# Reading a nanobody interface on a peptidase S24/S26-family domain

This site poses a mixed chemical problem: a greasy patch on exposed strands lies beside a scatter of charged residues, mostly acidic. A binder has to bury the first without leaving the second unanswered.

The target is a peptidase S24/S26 domain-containing protein from Candidatus Kaiserbacteria, and the binder is a nanobody. Every structure here was computed, and the effect of each substitution was judged from how favorably a prediction model rated the interface; nothing was measured. Residues are numbered sequentially along each chain as shown, not by an antibody scheme.

Target sequence: MGKVFNVMKDETNDRPLDIHDYLVKHPASTFFMKMEGDGPEGSGIEEGDVLVVDRSVTAKRGSIVVMTEDGELKVTKFPSSDDSAESSLWGVVIGLLRNF

Starting nanobody: QVQLQESGGGLVQAGGSLRLSCAASGTILPILSMGWYRQAPGKERELVASIRIGGRTEYADSVKGRFTISRDNAKNTVYLQMNSLKPEDTAVYYCAVTATNSVRGSSRYYYWGQGTQVTVSS

Predicted starting complex, target first:
């Protein structure tokens, strides 16, 4: 009669960083968007960056946000000094991807 | 990969009402506008109504006061309530969606539904 070995390996939680899982907190409300032109002064956002925008996050002072304006999307610092009858907060930039 | 599902067309008598729906699914892009165009036989396709991100609406002069467009952003669904229908409203109605993958950019992706027939009998 043969031997039976049950070996339970204790898998460590030492996993490579999953960038999507790390960056995307709320997948249903998160968008990846290309930046055309530079972002607000001091933001470090540049032409061609990919913004990670979460529509479920509450903006706070100093947040970088995406606003609607006249049926378009733009990036600014919260709170925005721009004033438009159709301007409203659309989402919060929570991350940035840049290829060199 | 964006799919548009239209519903609510059909046959109605003049003076009646219909409500069109169009649900956008499969999109990973922000939707900048949703709306309805129509085309009657022998005529060019024309804007009926649209609603832009931020809420601004636009209507053809021929439907103002009779049609109302609305949008459910959580469902990515646009509705067209059509009241006081007239025989000249008879057409194929097309859902139209404009999306973008950029901020402050001019890139646009345009999607069209298959169309739904609206027929208004006198």

The target's hydrophobic patch includes Phe31, Met33, Leu73 and Trp90. Around it sit Glu36, Asp70, Glu72 and Glu86, with Lys34 and Lys74 interspersed. In the starting design, Pro30 and Leu32 of CDR1 and Ile53 of CDR2 met the patch. Arg52 and Arg56 of CDR2 faced the acidic loops, while CDR3 paired with target strands through its backbone around Val103. This design was the first reference.

## Leu29Met

Leu29 lies in CDR1, at the margin of the contact. Changing it to Met left the modelled interface essentially unchanged, and the reference stayed. Leu29 only grazed the target's Phe31, and so did Met29. Swapping one flexible hydrophobic side chain for another of similar size probably matters little at so light a contact.

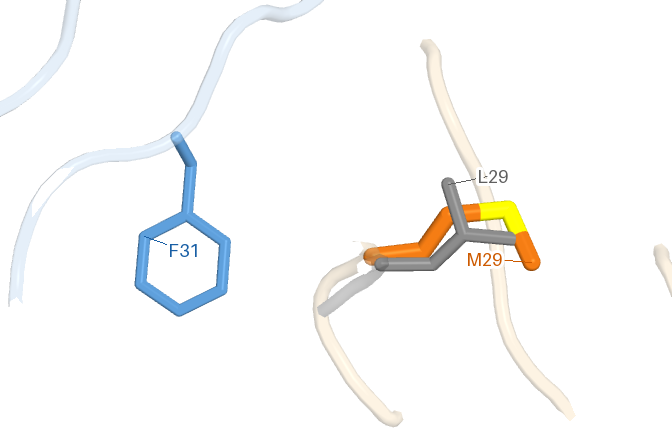
Leu29Met beside the target's Phe31, with the old side chain in gray, the new one in orange and the target residue in blue. Dashes in these pictures mark polar contacts in a single prediction; some don't hold up in repeat predictions, and the text doesn't count them.

## Arg56Asn

The next variant replaced Arg56 in CDR2 with Asn. Again the modelled interface held level, and the reference was kept. Arg56 had formed salt bridges with the target's Asp70 and Glu86; the shorter, neutral Asn56 made only slight contact with Asp70. Losing the charge pairs without a penalty suggests that they contributed little to the prediction.

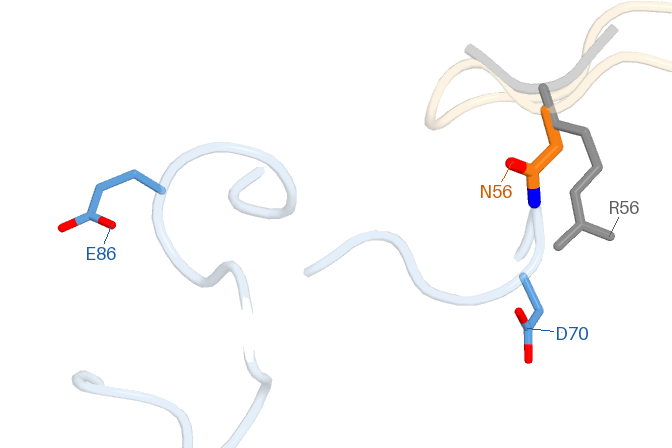
Arg56Asn near the target's Asp70 and Glu86.

## Pro30Ile/Ile53His/Ser102Glu

One substitution fell in each CDR of this variant. The modelled interface deteriorated greatly, so the reference stood. No reliable placement was predicted, which leaves the new contacts unreadable. In the reference, Pro30 covered Phe31, Met33, Leu73 and Trp90; Ile53 rested on Thr68, Gly71 and Trp90; and Ser102 lay against Lys34 and Glu36. A Glu near the target's Glu36 might be repelled, but the three effects cannot be separated.

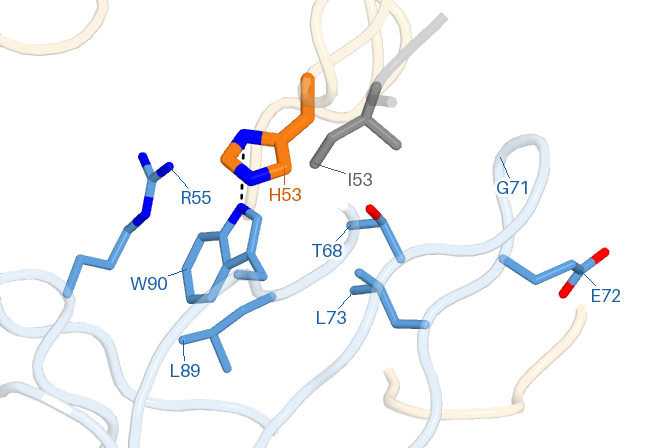
Ile53His with the surrounding target residues, including Thr68, Gly71 and Trp90.

## Ile28Gly/Pro30Ile/Gly54Arg

Here two CDR1 residues and one in CDR2 changed together. The modelled interface was far worse, and the reference remained in place. Ile28 had merely skimmed Phe31 and Gly54 had skimmed Thr68, whereas Pro30 had broad hydrophobic contact. The variant's position on the target was not predicted with confidence, so the contacts do not show which change did the damage.

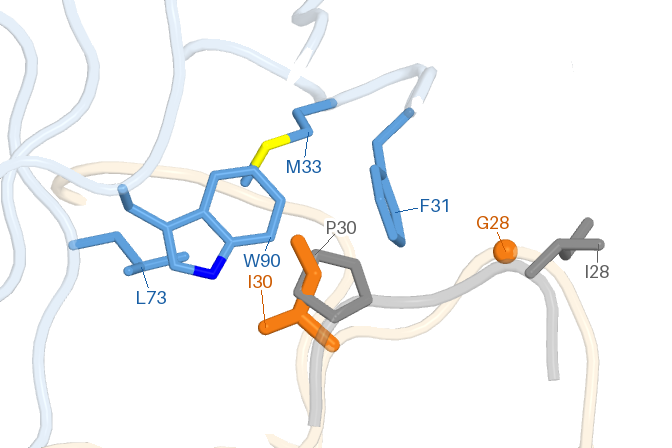
Pro30Ile and Ile28Gly by the target's Phe31, Met33, Leu73 and Trp90.

## Pro30Phe

This variant changed Pro30 alone, to Phe. The modelled interface deteriorated severely, and the reference was retained. Pro30 had nestled among Phe31, Met33, Leu73 and Trp90; with Phe30 the complex had no trustworthy arrangement. Because Phe is also hydrophobic, greasiness alone does not seem to satisfy this spot. Its greater bulk may be the difficulty.

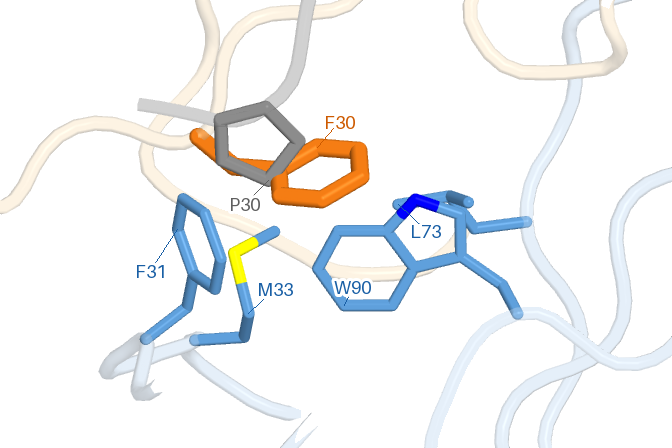
Pro30Phe against the target's Phe31, Met33, Leu73 and Trp90.

## Ile28Asn/Ser102Lys/Arg104Asn

This variant combined one CDR1 substitution with two in CDR3. The modelled interface improved, and the variant became the new reference. Asn28 still only skimmed Phe31. Lys102 kept the contacts with Lys34 and Glu36 and added a salt bridge to Glu36. Asn104 retained the backbone pairing with Leu73 and the contact with Lys74, reached Met35, and used its side chain to hydrogen-bond the backbone of Val75.

Val103 also settled against Met35, Leu51 and Val66, while Arg56 lost its salt bridge to Glu86. A positive charge facing Glu36 is a plausible benefit, though the three substitutions were not tested apart.

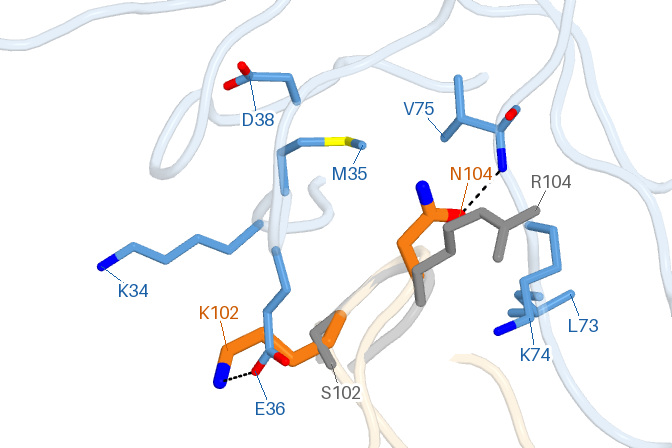
Arg104Asn and Ser102Lys among target residues including Lys34, Met35, Glu36, Leu73 and Val75.

## Leu32Val/Gly105Lys/Ser106Thr

Built on the new reference, this variant altered Leu32 in CDR1 and two neighbors in CDR3. The modelled interface became far worse, so that reference stayed. Leu32 had sat firmly on Leu73; Val32 made only light contact with Leu73 and Gly71. Lys105 lay against Glu36, but Val103 lost Leu51 and Asn104 no longer lay against Lys74. The shorter Val may cover the patch less well, although the other two changes could share the blame.

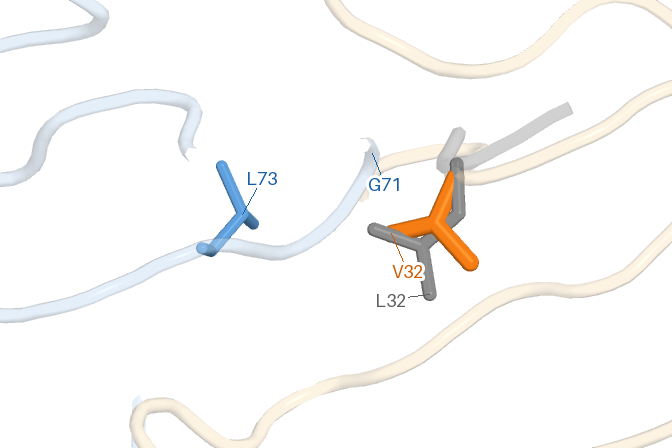
Leu32Val near the target's Gly71 and Leu73.

## Pro30Asn

Position 30 was altered alone once more, this time to Asn. The modelled interface deteriorated greatly, and the reference did not change. Pro30's contacts with Phe31, Met33, Leu73 and Trp90 gave way to a complex with no dependable geometry. A polar amide is probably a poor match for so hydrophobic a surface.

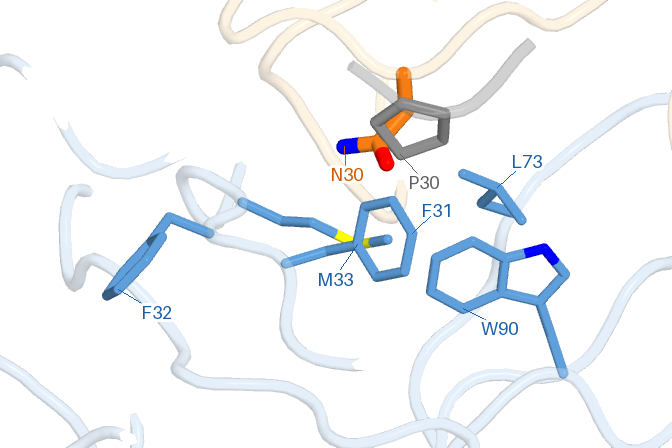
Pro30Asn among the target's Phe31, Phe32, Met33, Leu73 and Trp90.

## Pro30Arg

Next, Arg took the place of Pro30. The result was a far worse modelled interface, with the reference left standing. Once more the prediction did not settle on a credible pose. A long, charged side chain is likely to be costly where Pro30 had lain against Phe31, Met33, Leu73 and Trp90.

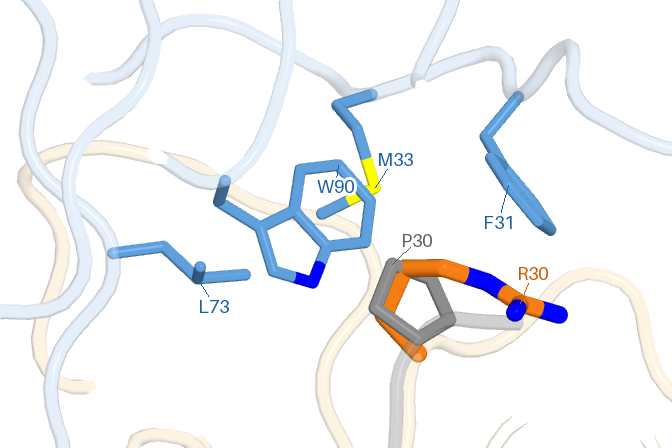
Pro30Arg facing the target's Phe31, Met33, Leu73 and Trp90.

## Arg52Ser

Arg52, in CDR2, was replaced by Ser. The modelled interface was practically unchanged, and the reference carried on. Arg52 had held Asp70 by a salt bridge and by a side-chain hydrogen bond to its backbone, while also resting on Gly71. Ser52 kept only a faint touch on Gly71. As modelled, this charge pairing appears dispensable on its own.

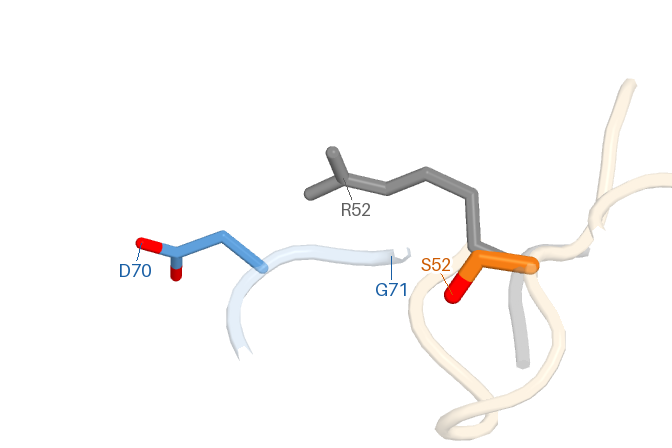
Arg52Ser close to the target's Asp70 and Gly71.

## Pro30Asp/Thr100Tyr/Val103Pro

This variant paired a CDR1 substitution with two in CDR3. The modelled interface deteriorated greatly, and the reference was kept. Val103 had been central, covering Met33, Met35, Leu51, Val66 and Val75 while its backbone paired with Lys34 and Glu36. Proline is generally ill suited to such backbone pairing, but Asp30 and Tyr100 changed too, and no confident structure emerged to separate them.

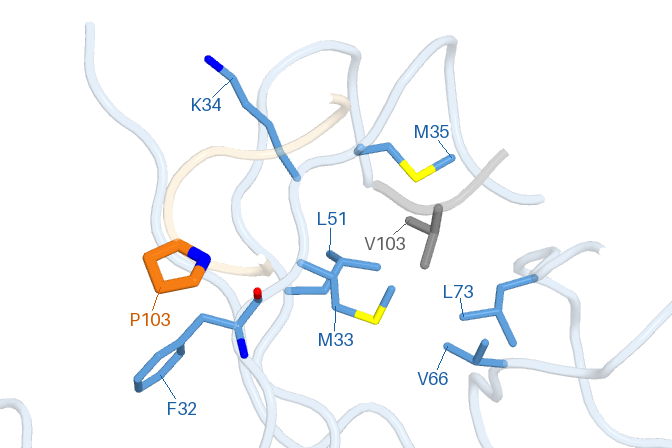
Val103Pro laid onto the earlier design's pose, with target residues including Met33, Met35, Leu51 and Val66.

## Pro30Ile/Leu32Pro/Thr100Asp

Two CDR1 residues and one in CDR3 were exchanged. The modelled interface was far worse, leaving the reference as it was. Pro30 and Leu32 had both covered hydrophobic target surface, including Leu73, while Thr100 had only brushed Met33 and Leu73. An acidic Asp100 looks unhelpful beside those residues, but without a dependable pose the loss cannot be apportioned.

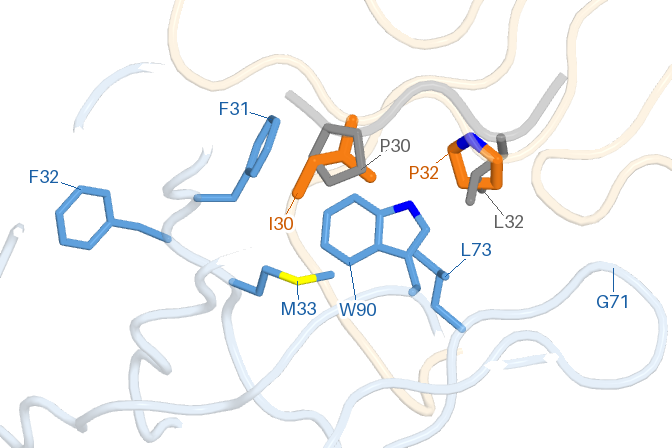
Pro30Ile and Leu32Pro near target residues including Phe31, Met33, Leu73 and Trp90.

## Leu32Ala/Arg52Ala/Gly54Ile

This variant trimmed Leu32 and Arg52 to Ala and enlarged Gly54 to Ile. The modelled interface deteriorated greatly, and the reference held. Arg52Ser had been tolerated, so loss of the Arg52 charge seems an unlikely sole cause. Reduced cover over Leu73 from Ala32, or added bulk at position 54, remains possible; the uncertain pose cannot decide between them.

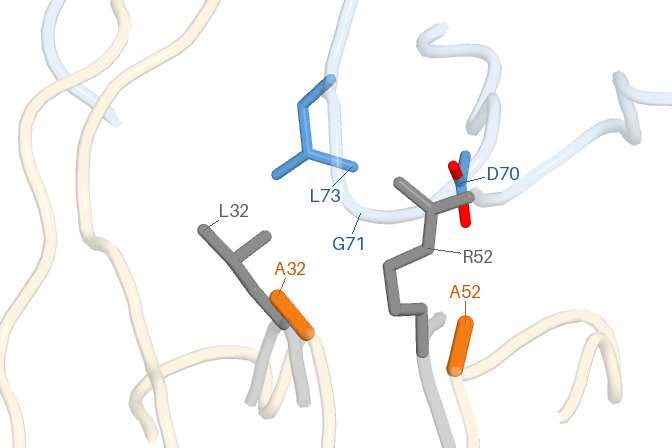
Arg52Ala and Leu32Ala by the target's Asp70, Gly71 and Leu73.

## Asn28Gly/Gly54Val/Asn104Arg

One residue in each CDR changed here, with position 104 returning to Arg. The modelled interface was far worse, and the reference stayed. Asn104 had contacted Met35 and Lys74 and hydrogen-bonded the backbone of Val75. Arg104 might be repelled by nearby Lys74, yet the starting design carried Arg104 in a readable pose, so that residue alone is not a secure explanation.

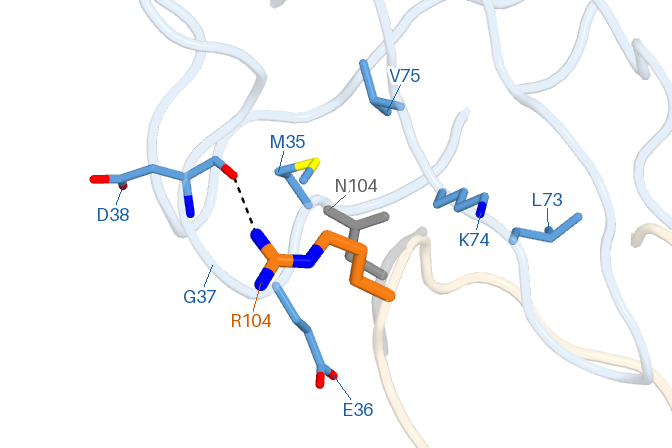
Asn104Arg among target residues including Met35, Glu36, Leu73, Lys74 and Val75.

## Gly105Ser

Gly105, in CDR3, was changed singly to Ser. The modelled interface improved, and this variant became the new reference. Gly105 had just grazed Glu36 and Glu72; Ser105 lay against Glu36 and hydrogen-bonded it. A small polar side chain plausibly suits that acidic neighbor.

Elsewhere, Arg56 regained its salt bridge to Glu86, and the Arg108 side chain hydrogen-bonded the backbone of Gly71. Lys102 lost its close packing against Lys34 and Glu36 but kept its salt bridge to Glu36, and Val103 gave up Leu51.

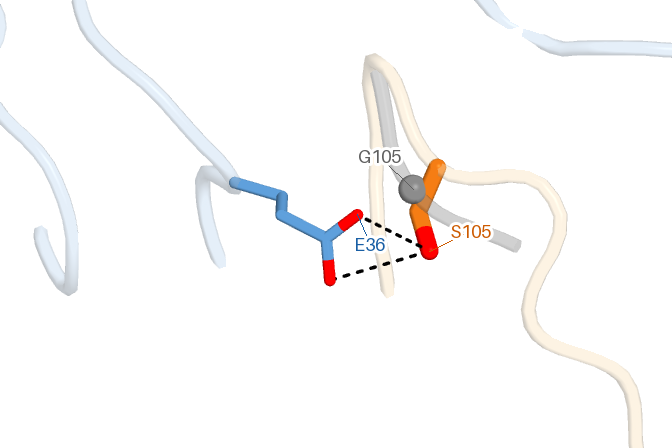
Gly105Ser beside the target's Glu36.

## Gly54Gln/Thr100Leu/Val103Gln

Made on the newest reference, this variant changed one CDR2 residue and two in CDR3. The modelled interface deteriorated greatly, so the reference stood. Val103 had rested on Met33, Met35, Val66 and Val75. Polar Gln103 would be expected to suit that surface poorly, but Gln54 and Leu100 arrived with it, and no firm pose was available to isolate its effect.

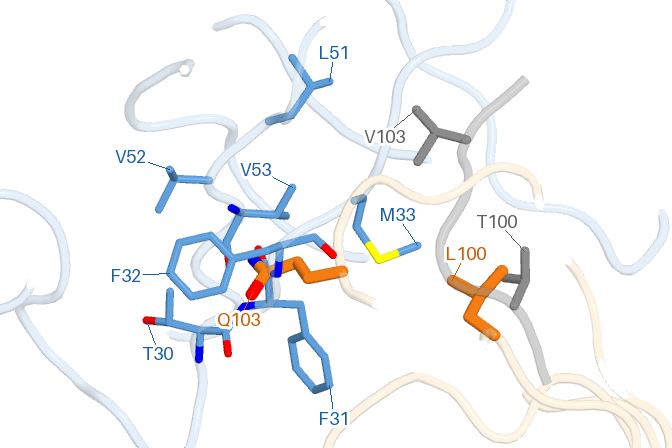
Val103Gln and Thr100Leu laid onto the earlier design's pose, near target residues including Phe31, Met33 and Leu51.

## Gly54Tyr

Gly54 alone became Tyr. The modelled interface was far worse, and the reference was retained, even though Tyr54 made more contacts than Gly54. It lay on Thr68 and Trp90 and hydrogen-bonded both Arg55 of the target and the backbone of Leu89. Meanwhile Arg52 came away from Asp70 and Gly71, and Ile53 from Gly71. The bulky ring probably disturbed its CDR2 neighbors.

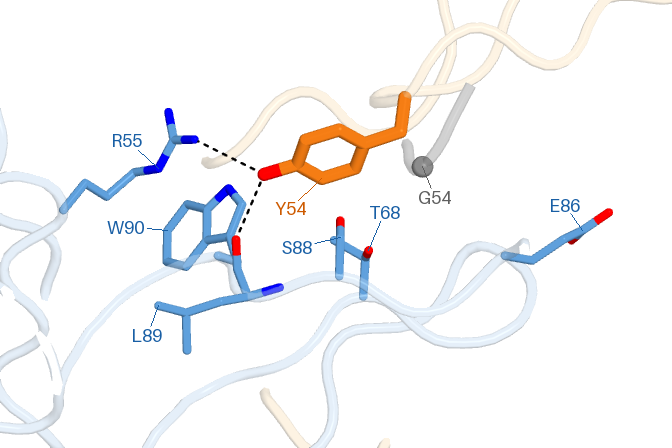
Gly54Tyr with target residues including Arg55, Thr68, Leu89 and Trp90.

## Pro30Lys/Leu32Val/Ser105Tyr

The last variant changed two CDR1 residues and Ser105 in CDR3. The modelled interface deteriorated greatly, and the reference was not replaced. Lys30 would put charge against a hydrophobic patch, and Tyr105 is much larger than the Ser that had hydrogen-bonded Glu36. With no reliable pose, their shares and that of Val32 stay unresolved.

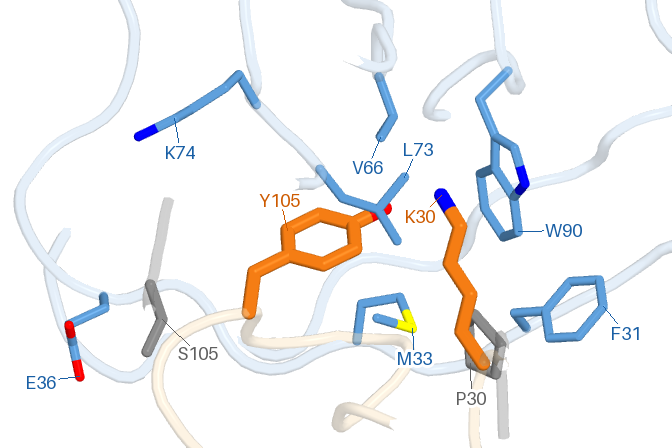
Pro30Lys and Ser105Tyr laid onto the earlier design's pose, near target residues including Phe31, Glu36, Leu73 and Trp90.

## The final design

The best design was therefore the Gly105Ser variant, which also carried Ile28Asn, Ser102Lys and Arg104Asn. Its modelled interface was far better than that of the starting nanobody.

Final nanobody: QVQLQESGGGLVQAGGSLRLSCAASGTNLPILSMGWYRQAPGKERELVASIRIGGRTEYADSVKGRFTISRDNAKNTVYLQMNSLKPEDTAVYYCAVTATNKVNSSSRYYYWGQGTQVTVSS

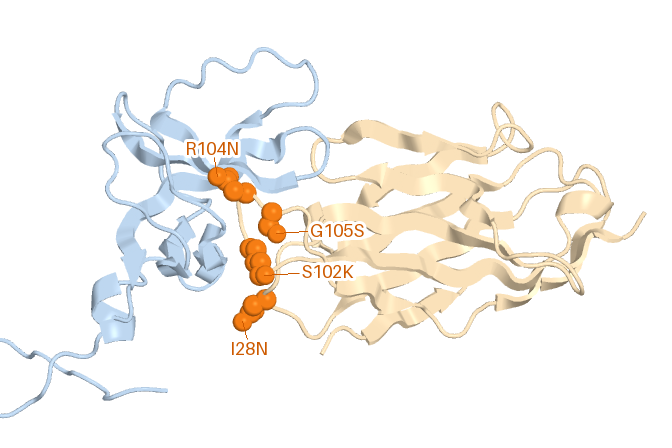
The whole final complex, with the target in pale blue, the binder in pale orange and the side chains that differ from the start as orange spheres.

## What this target wants from a binder

The predictions favor compact hydrophobic cover over Phe31, Met33, Leu73 and Trp90. Pro30 is the clearest requirement: Phe, Asn and Arg each failed there alone, so neither extra bulk nor polarity is a promising replacement. Leu32 and Val103 also appear to want hydrophobic side chains, and Val103 adds backbone pairing, but their replacements were tested only in combinations.

Near Glu36, small polar Ser105 has direct support from a single substitution. Lys102 and Asn104 fit the charged, strand-lined surface and came with an improvement, though their separate contributions are unknown. Gly54 is best left small, since Tyr54 alone was damaging despite its new contacts.

Arg52 and Arg56 offer more freedom: each lost its salt bridges singly without a modelled penalty, although in earlier references than the final one. The predictions therefore favor protecting the hydrophobic core first, then adding modest polar or positive groups toward Glu36, and avoiding bulk in the tight CDR2 turn. Whether the final design binds in reality remains unknown.